# An antibody Fv on the surface of a bis(5'-nucleosyl)-tetraphosphatase

The surface covered by this antibody Fv takes in an N-terminal strand, an exposed loop, and a helix that mixes acidic and basic side chains with a tryptophan. It belongs to the asymmetrical bis(5'-nucleosyl)-tetraphosphatase of an unclassified Candidatus Peregrinibacteria bacterium. All structures and changes in binding described here are computed, and none is measured.

Target sequence: MSLILKTIGAILYRIENNQILYLLLQYPDKAWGFPKGIQDTGETFEQTAKREIWEETGIKKLELDTNHKFEFDYFCFYDGIKHHKFATLFLAKTEDKKVKISHEHLNFEWLNFEDALQKLTYDNNKRILKQAQEIIDKEKLGQ

Starting design: VH: EVQLVESGGGLVQPGGSLRLSCAASGFDIERFRISWVRQAPGKGLEWVASIRLFTKLIDYADSVKGRFTISADTSKNTAYLQMNSLRAEDTAVYYCARMRGKSPDDYLWGQGTLVTVSS VL: DIQMTQSPSSLSASVGDRVTITCRASQDVEVRLAWYQQKPGKAPKLLIYSTALLKSGVPSRFSGSGSGTDFTLTISSLQPEDFATYYCQQSESVPLTFGQGTKVEIK

Computed backbone of the complex, before any changes:
């Protein structure tokens, strides 16, 4: 008796003064993570990612990196019901720093890698942040 | 203050046209999927059309495709249903609804507007 | 198109009864199944989404279960305010079809 849920979102970052800053959101259970949500009927994964970022953060302008996807699954409980969640996150870059969180979230922060790694609640998110940092660093060195 | 208010219903002859409006307050319609759902007298619910402005997705039920057009004006925070070539079977209460599969608190329905197609 | 078939079409019950309504999809809808309650002259009201998750403020006597093609709404102890018509709706694919409804009447 578990609900299988698919959720799509992004590791959203911006660059300020040569520093990579990641956007983290605080969810109602106080956990910190990346913006993500459930696909609407008829959407592609890319459309879902862009829409979820916009709905949860107010950010419309971003570059979605369709070449890099981070996939993981996990179990959680909500109202005594076991959930099996399958997450897909894209890497996404924005030039915007202004955030309007939805009323469903408690807080947000723009954080450098080390602070974001410490702030993230779950190990799966920490692992993919490390992978994202490596990709961004490699792309910067190739510039 | 979050609400949806439908208007534009009335009596119309077969083959005629009507435009329904769905005025939203307390939220931006661009942030949500806006749908029209109709209910014929004594009958069940039938989804008619949806618009998702941000992702530019528009969908219609087969029964209205080619005759009805859903649209929205973000400057007026209002969605519309243009109904052309109306038939007797289009007689129904038309509800405007904010629907998402993500969160139950995002579900919101208007009170409906009656469209009667009769000679 | 995915057709949604509810059973029964109507039922009579007394306050305190356990009521079960079923909804069958013609194709797999995974967990994208919602239940609505509608009273005469009113817009539908969401009760349950994603098969089993209660909308905030909905009494715990309402529960949902199922997956794939077979779904159930249960009212564990019917209350006077529960006499209404109930609809299921799938949102796996367009068109977003509803079941034909189940009218729950007082005996």
């Amino acid at each position: 008796m578990s609900l299988i849920l698919k959720t799509i979102g992004a590791i959203l970052y911006r660059i300020e003064n040569n520093q990579i800053l990641y956007l983290l959101l605080q969810y109602p259970d106080k956990a910190w993570g990346f913006p993500k949500g459930i696909q609407d009927t008829g959407e592609t994964f890319e459309q879902t990612a862009k829409r979820e970022i916009w709905e949860e953060t107010g950010i419309k302008k971003l570059e979605l990196d369709t070449n890099h996807k981070f996939e993981f699954d996990y179990f959680c409980f909500y109202d005594g019901i076991k959930h099996h969640k399958f997450a897909t996150l894209f890497l996404a870059k924005t030039e915007d720093k202004k955030v309007k969180i939805s009323h469903e979230h408690l807080n947000f922060e723009w954080l450098n890698f080390e602070d974001a790694l410490q702030k993230l609640t779950y190990d799966n998110n920490k692992r993919i942040l490390k992978q994202a940092q490596e990709i961004i660093d490699k792309e910067k060195l190739g510039q | 203050e979050v609400q949806l208010v439908e208007s534009g219903g009335g009596l119309v002859q077969p083959g005629g046209s009507l435009r329904l409006s769905c005025a939203a307050s307390g939220f931006d319609i661009e942030r949500f999927r806006i749908s029209w759902v109709r209910q014929a007298p004594g009958k069940g619910l039938e989804w008619v059309a949806s618009i998702r402005l941000f992702t530019k997705l528009i969908d219609y039920a087969d029964s209205v495709k080619g005759r009805f057009t859903i649209s929205a004006d973000t400057s007026k925070n209002t969605a519309y249903l243009q109904m052309n070539s109306l038939r007797a079977e289009d007689t129904a209460v038309y509800y405007c609804a904010r629907m998402r599969g993500k969160s139950p608190d995002d579900y919101l329905w208007g009170q409906g507007t009656l469209v009667t197609v009769s000679s | 198109d995915i057709q949604m078939t509810q059973s029964p079409s109507s039922l009579s019950a007394s306050v305190g009864d356990r009521v079960t309504i079923t909804c069958r999809a013609s194709q797999d809808v995974e967990v994208r199944l919602a239940w609505y309650q509608q009273k005469p002259g009113k817009a539908p009201k969401l009760l349950i989404y994603s098969t089993a998750l209660l909308k905030s403020g909905v009494p715990s006597r309402f529960s949902g279960s199922g997956s794939g093609t077979d779904f159930t709404l249960t009212i564990s102890s019917l209350q006077p305010e529960d006499f209404a018509t109930y609809y299921c709706q799938q949102s796996e694919s367009v068109p977003l079809t509803f079941g034909q409804g189940t009218k729950v009447e007082i005996k």

Numbering runs sequentially along each chain, without an antibody numbering scheme. Each trial is compared with the working design, the best so far, which is initially the starting Fv.

## The Q39–E43 loop and the adjoining helix

The first trial, light-chain R32L, ranks far lower. The arginine hydrogen-bonds to the backbone of target Q39, whereas leucine, which has no side-chain donor, finds no steady partner. Heavy-chain R100 takes up a bond to that backbone while heavy-chain K102 loses its salt bridge to target E52. The rearrangement appears to be a poor substitute for the original bond.

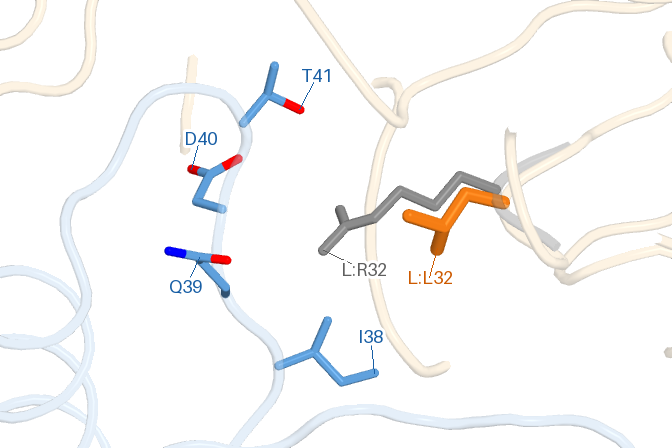
Light-chain R32L beside target I38, Q39, D40 and T41, with the old side chain gray, the new one orange and target residues blue. Dashes in these pictures mark polar contacts in a single prediction; the text goes by what most predictions agree on, which may be fewer bonds.

Heavy-chain R52K and G101L, with light-chain R32H and V94I, underperform in silico. Heavy-chain R52 forms salt bridges to both D40 and E55 of the target, but lysine, with its smaller charged group, keeps only D40. The histidine lacks the bond to target Q39. The new leucine and isoleucine both rest against target T41, which seemingly fails to offset these polar losses.

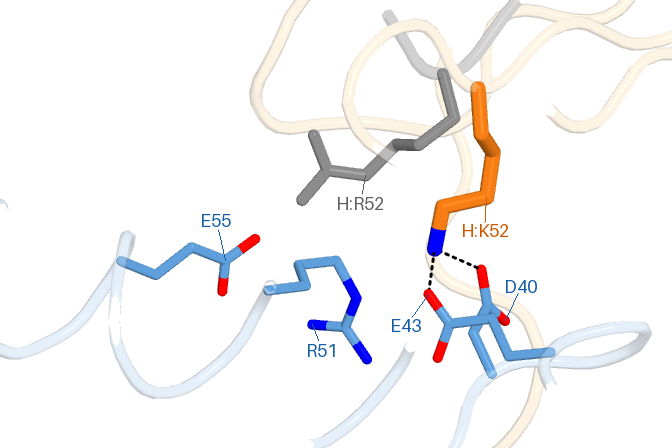
Heavy-chain R52K with target D40, E43, R51 and E55.

Heavy-chain R31K alone is predicted to be neutral. Lysine gives up the arginine's packing and backbone hydrogen bond at target E55 but still lies against W54, suggesting that the bond is dispensable.

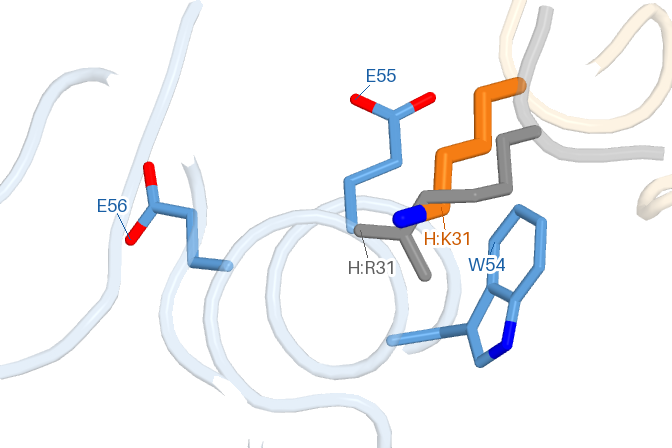
Heavy-chain R31K with target W54, E55 and E56.

For heavy-chain R33Y, R52E, L57R and S103T together, the predicted effect is strongly negative, and no reliable complex emerges. In the working design, heavy-chain R33 bonds to the backbone of target T41, and heavy-chain L57 lies against target G42 and E43. A glutamate replacing R52 would face the target's acidic D40 and E55, so repulsion is plausible, though no single mutation can be blamed.

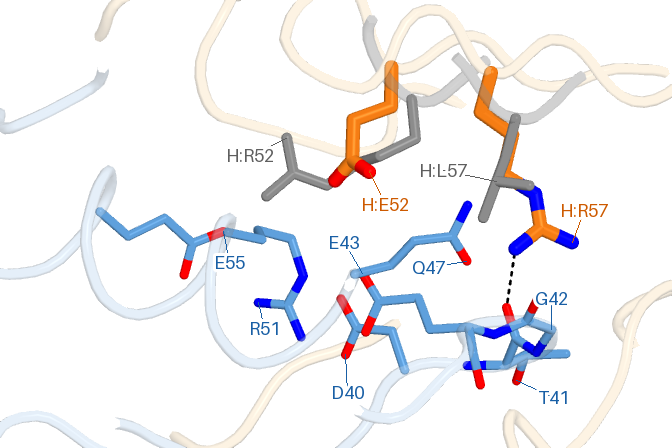
Heavy-chain R52E and L57R among target D40, T41, G42, E43, Q47, R51 and E55.

## The N-terminal strand and the W54 patch

Heavy-chain R31K combined with light-chain V31D, A52V and E92Q ranks higher, and all four mutations enter the working design. The aspartate preserves the old valine's contact with target L3 and adds a hydrogen bond to the I4 backbone. Where alanine reached only target L3, the larger V52 also meets M1 and I81. Light-chain Q92 only grazes target T41, as the glutamate did, and heavy-chain K102 loses its salt bridges to target E52 and E56. Since R31K was neutral alone, the gain probably comes from the light chain, although its mutations are not tested separately.

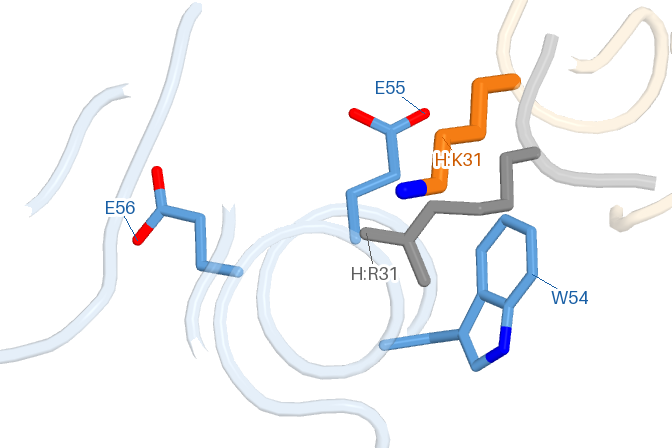
Heavy-chain R31K, one of the four mutations, with target W54, E55 and E56.

Light-chain E30S leaves the ranking about level and is not adopted. A salt bridge to target K6 gives way to a glancing contact with I4. That ion pair seems to contribute little, as is common where water competes for the charges.

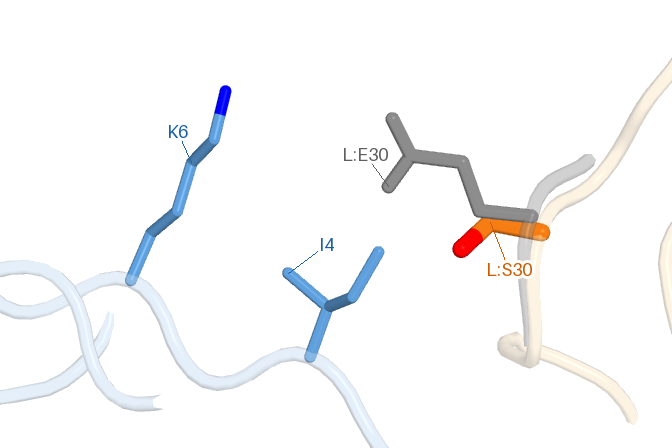
Light-chain E30S with target I4 and K6.

The variant with heavy-chain F54V and T55A and light-chain S91F and L96F scores far below the working design, and its placement on the target is uncertain. Heavy-chain F54 normally nestles among target K50, R51, W54 and K60, with its neighbour T55 against Q47 and R51. Light-chain S91 and L96 meet target T41 through a backbone hydrogen bond and packing, respectively. Smaller side chains may leave the helix uncovered, while two phenyl rings may crowd the loop.

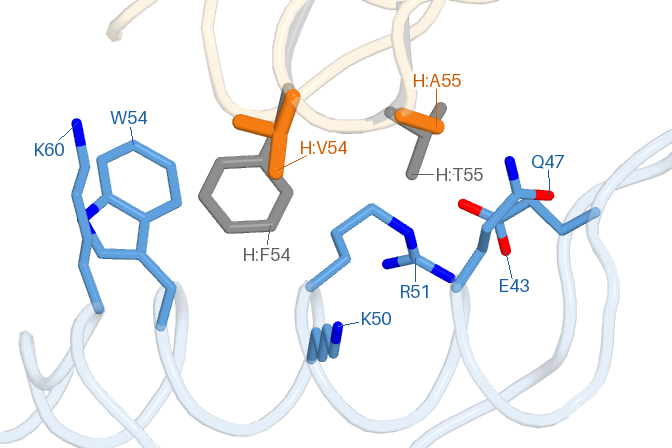
Heavy-chain F54V and T55A with target E43, Q47, K50, R51, W54 and K60.

Light-chain T51R has no clear predicted effect and is set aside. It trades packing on target M1 for a hydrogen bond to the S2 backbone. Heavy-chain K102 also forms salt bridges to target E52, E56 and E104, so these extra ion pairs bring no evident net benefit.

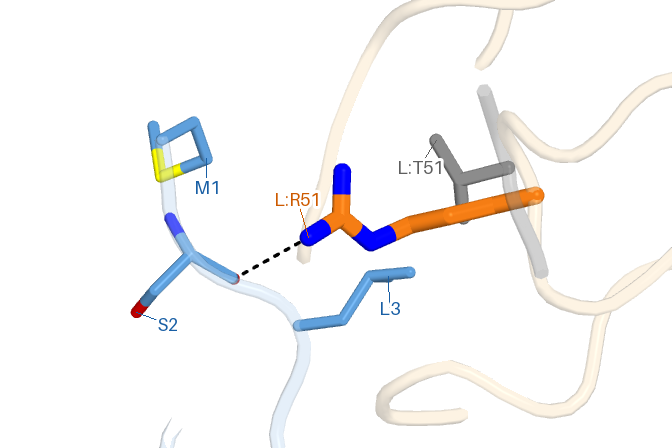
Light-chain T51R with target M1, S2 and L3.

## Around D40, T41 and the helix face

Heavy-chain K31N, R52T and R100V with light-chain L53I are predicted to be highly deleterious. No dependable model of the complex is obtained, so only the former contacts offer clues. Both arginines meet target D40, R52 through a salt bridge, while the lysine lies on target W54 and E55 and the leucine on L3. Stripping positive charge from around the target's acidic residues is a likely cost.

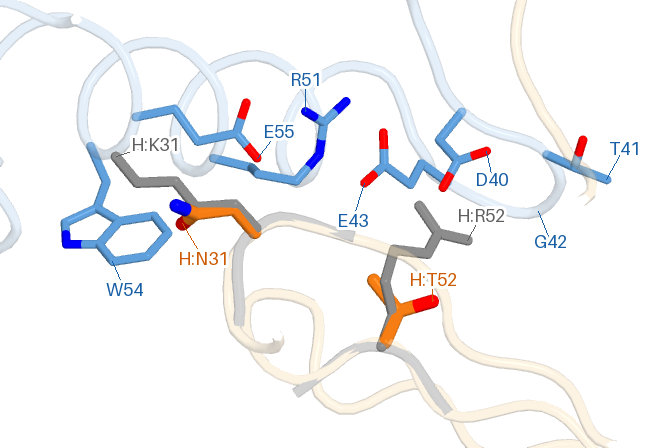
Heavy-chain K31N and R52T, laid onto the earlier design's pose, with target D40, T41, G42, E43, R51, W54 and E55.

A trial of heavy-chain R33G, F54I and T55S with light-chain V52P ranks much lower, again without a trustworthy binding mode. Glycine cannot supply the salt bridge to target D40 or the bond to the T41 backbone that R33 provides. The other mutations alter side chains that cover the target's helix and its M1, L3 and I81 patch, so several losses may add up.

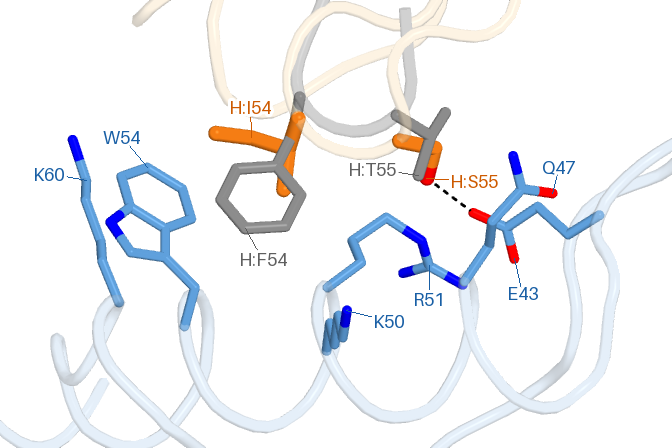
Heavy-chain F54I and T55S with target E43, Q47, K50, R51, W54 and K60.

The predicted effect of light-chain S93V is negligible, and the serine stays. Either side chain only brushes target T41, which suggests a peripheral position.

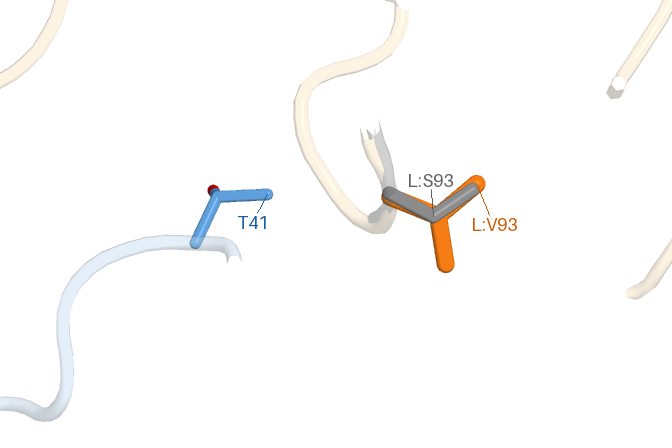
Light-chain S93V with target T41.

Heavy-chain K31H, R52Q and R100H with light-chain V52T underperform by a wide margin in silico. Heavy-chain H31 keeps the lysine's contacts. Heavy-chain Q52 hydrogen-bonds to target D40 and E43, and heavy-chain H100 to D40, but the R52 salt bridge is gone. Light-chain T52 only skims target M1 and L3, where valine packed. Neutral hydrogen bonds may be inadequate replacements for charge, though the loosened hydrophobic contact could matter too.

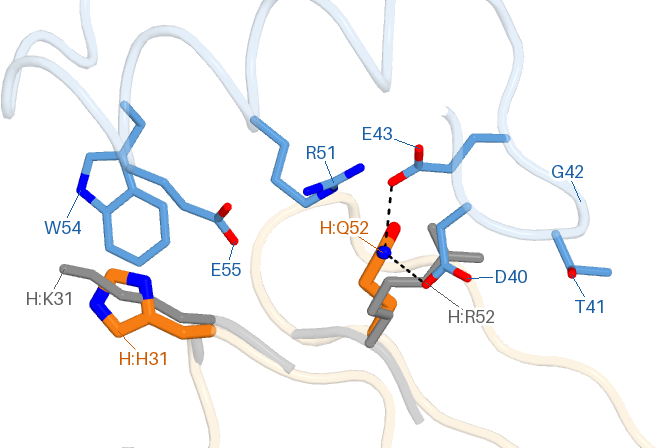
Heavy-chain R52Q and K31H with target D40, T41, G42, E43, R51, W54 and E55.

Heavy-chain G101P scores above the working design and is carried forward. Glycine has no steady contact, and proline touches target I38, D40 and T41 only lightly, which hardly explains the gain. Proline restricts the backbone, so it may hold CDR-H3 in a suitable shape. Elsewhere, heavy-chain T55 gains packing on target E43 and a backbone hydrogen bond to Q47.

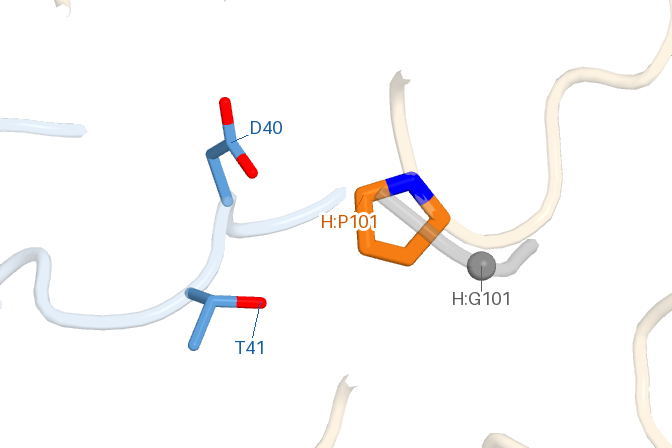
Heavy-chain G101P with target D40 and T41.

With heavy-chain R52W, F54D and R100F and light-chain V52T, the ranking falls steeply and the complex cannot be modelled with confidence. Both arginines pair with target E55 in the working design, and R52 also with D40, roles that uncharged aromatic rings cannot fill. Aspartate and threonine also bring polarity to two hydrophobic contacts. Any of these changes could contribute.

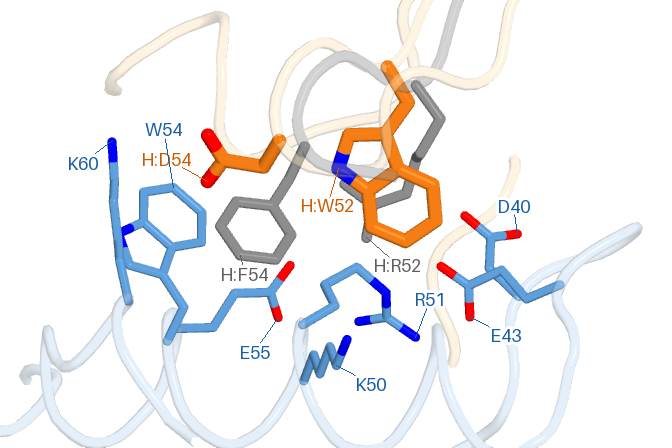
Heavy-chain R52W and F54D, laid onto the earlier design's pose, with target D40, E43, K50, R51, W54, E55 and K60.

Heavy-chain F54Q on its own ranks lower, so the phenylalanine stays. Glutamine still touches target R51 and W54 but loses K50 and K60. A broad nonpolar ring probably fits better between the tryptophan and the aliphatic stems of these basic residues.

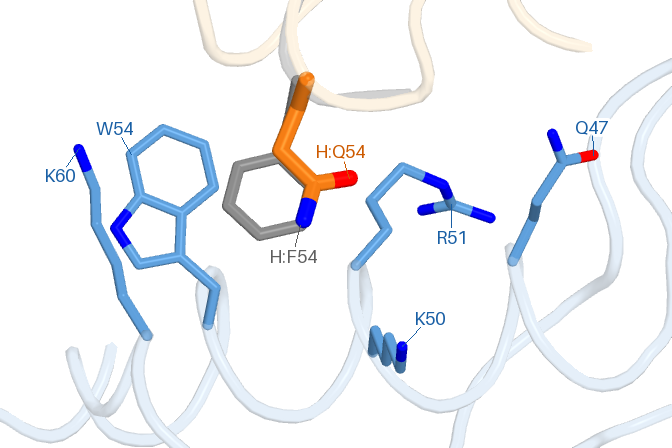
Heavy-chain F54Q with target Q47, K50, R51, W54 and K60.

## What the surface asks of a binder

The best design overall carries heavy-chain R31K and G101P and light-chain V31D, A52V and E92Q. It ranks far higher than the starting Fv, and its interface is predicted with confidence.

Final design: VH: EVQLVESGGGLVQPGGSLRLSCAASGFDIEKFRISWVRQAPGKGLEWVASIRLFTKLIDYADSVKGRFTISADTSKNTAYLQMNSLRAEDTAVYYCARMRPKSPDDYLWGQGTLVTVSS VL: DIQMTQSPSSLSASVGDRVTITCRASQDVEDRLAWYQQKPGKAPKLLIYSTVLLKSGVPSRFSGSGSGTDFTLTISSLQPEDFATYYCQQSQSVPLTFGQGTKVEIK

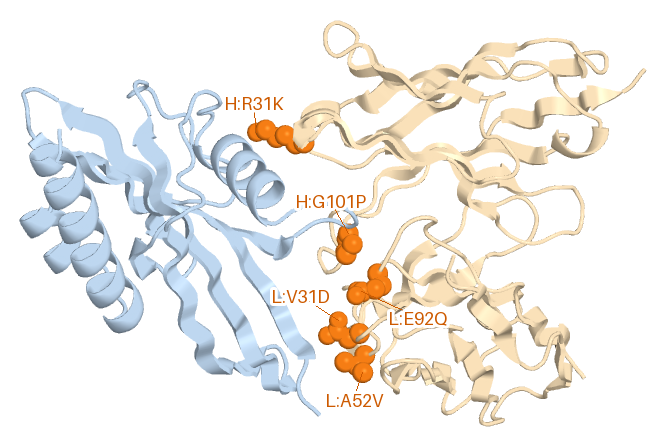
The whole final complex, with the target pale blue, the binder pale orange and side chains that differ from the start as orange spheres.

Single mutations give the clearest guidance. The predictions favor light-chain R32 as a donor to the target's Q39 backbone, an aromatic heavy-chain F54 beside target W54, and proline at heavy-chain 101.

On the less direct evidence of combined mutations, they favor arginines at heavy-chain 33, 52 and 100 facing target D40 and E55, despite the nearby positive charge of target R51. Along the N-terminal strand, they favor nonpolar light-chain V52 against target M1 and L3, and light-chain D31 bonded to the I4 backbone.

Light-chain 30, 51 and 93 and heavy-chain 31 tolerate the single substitutions tried, without gain. The changes to avoid, by these predictions, are removing or reversing the positive charge facing target D40, giving up light-chain R32, and putting a smaller or polar side chain in place of heavy-chain F54.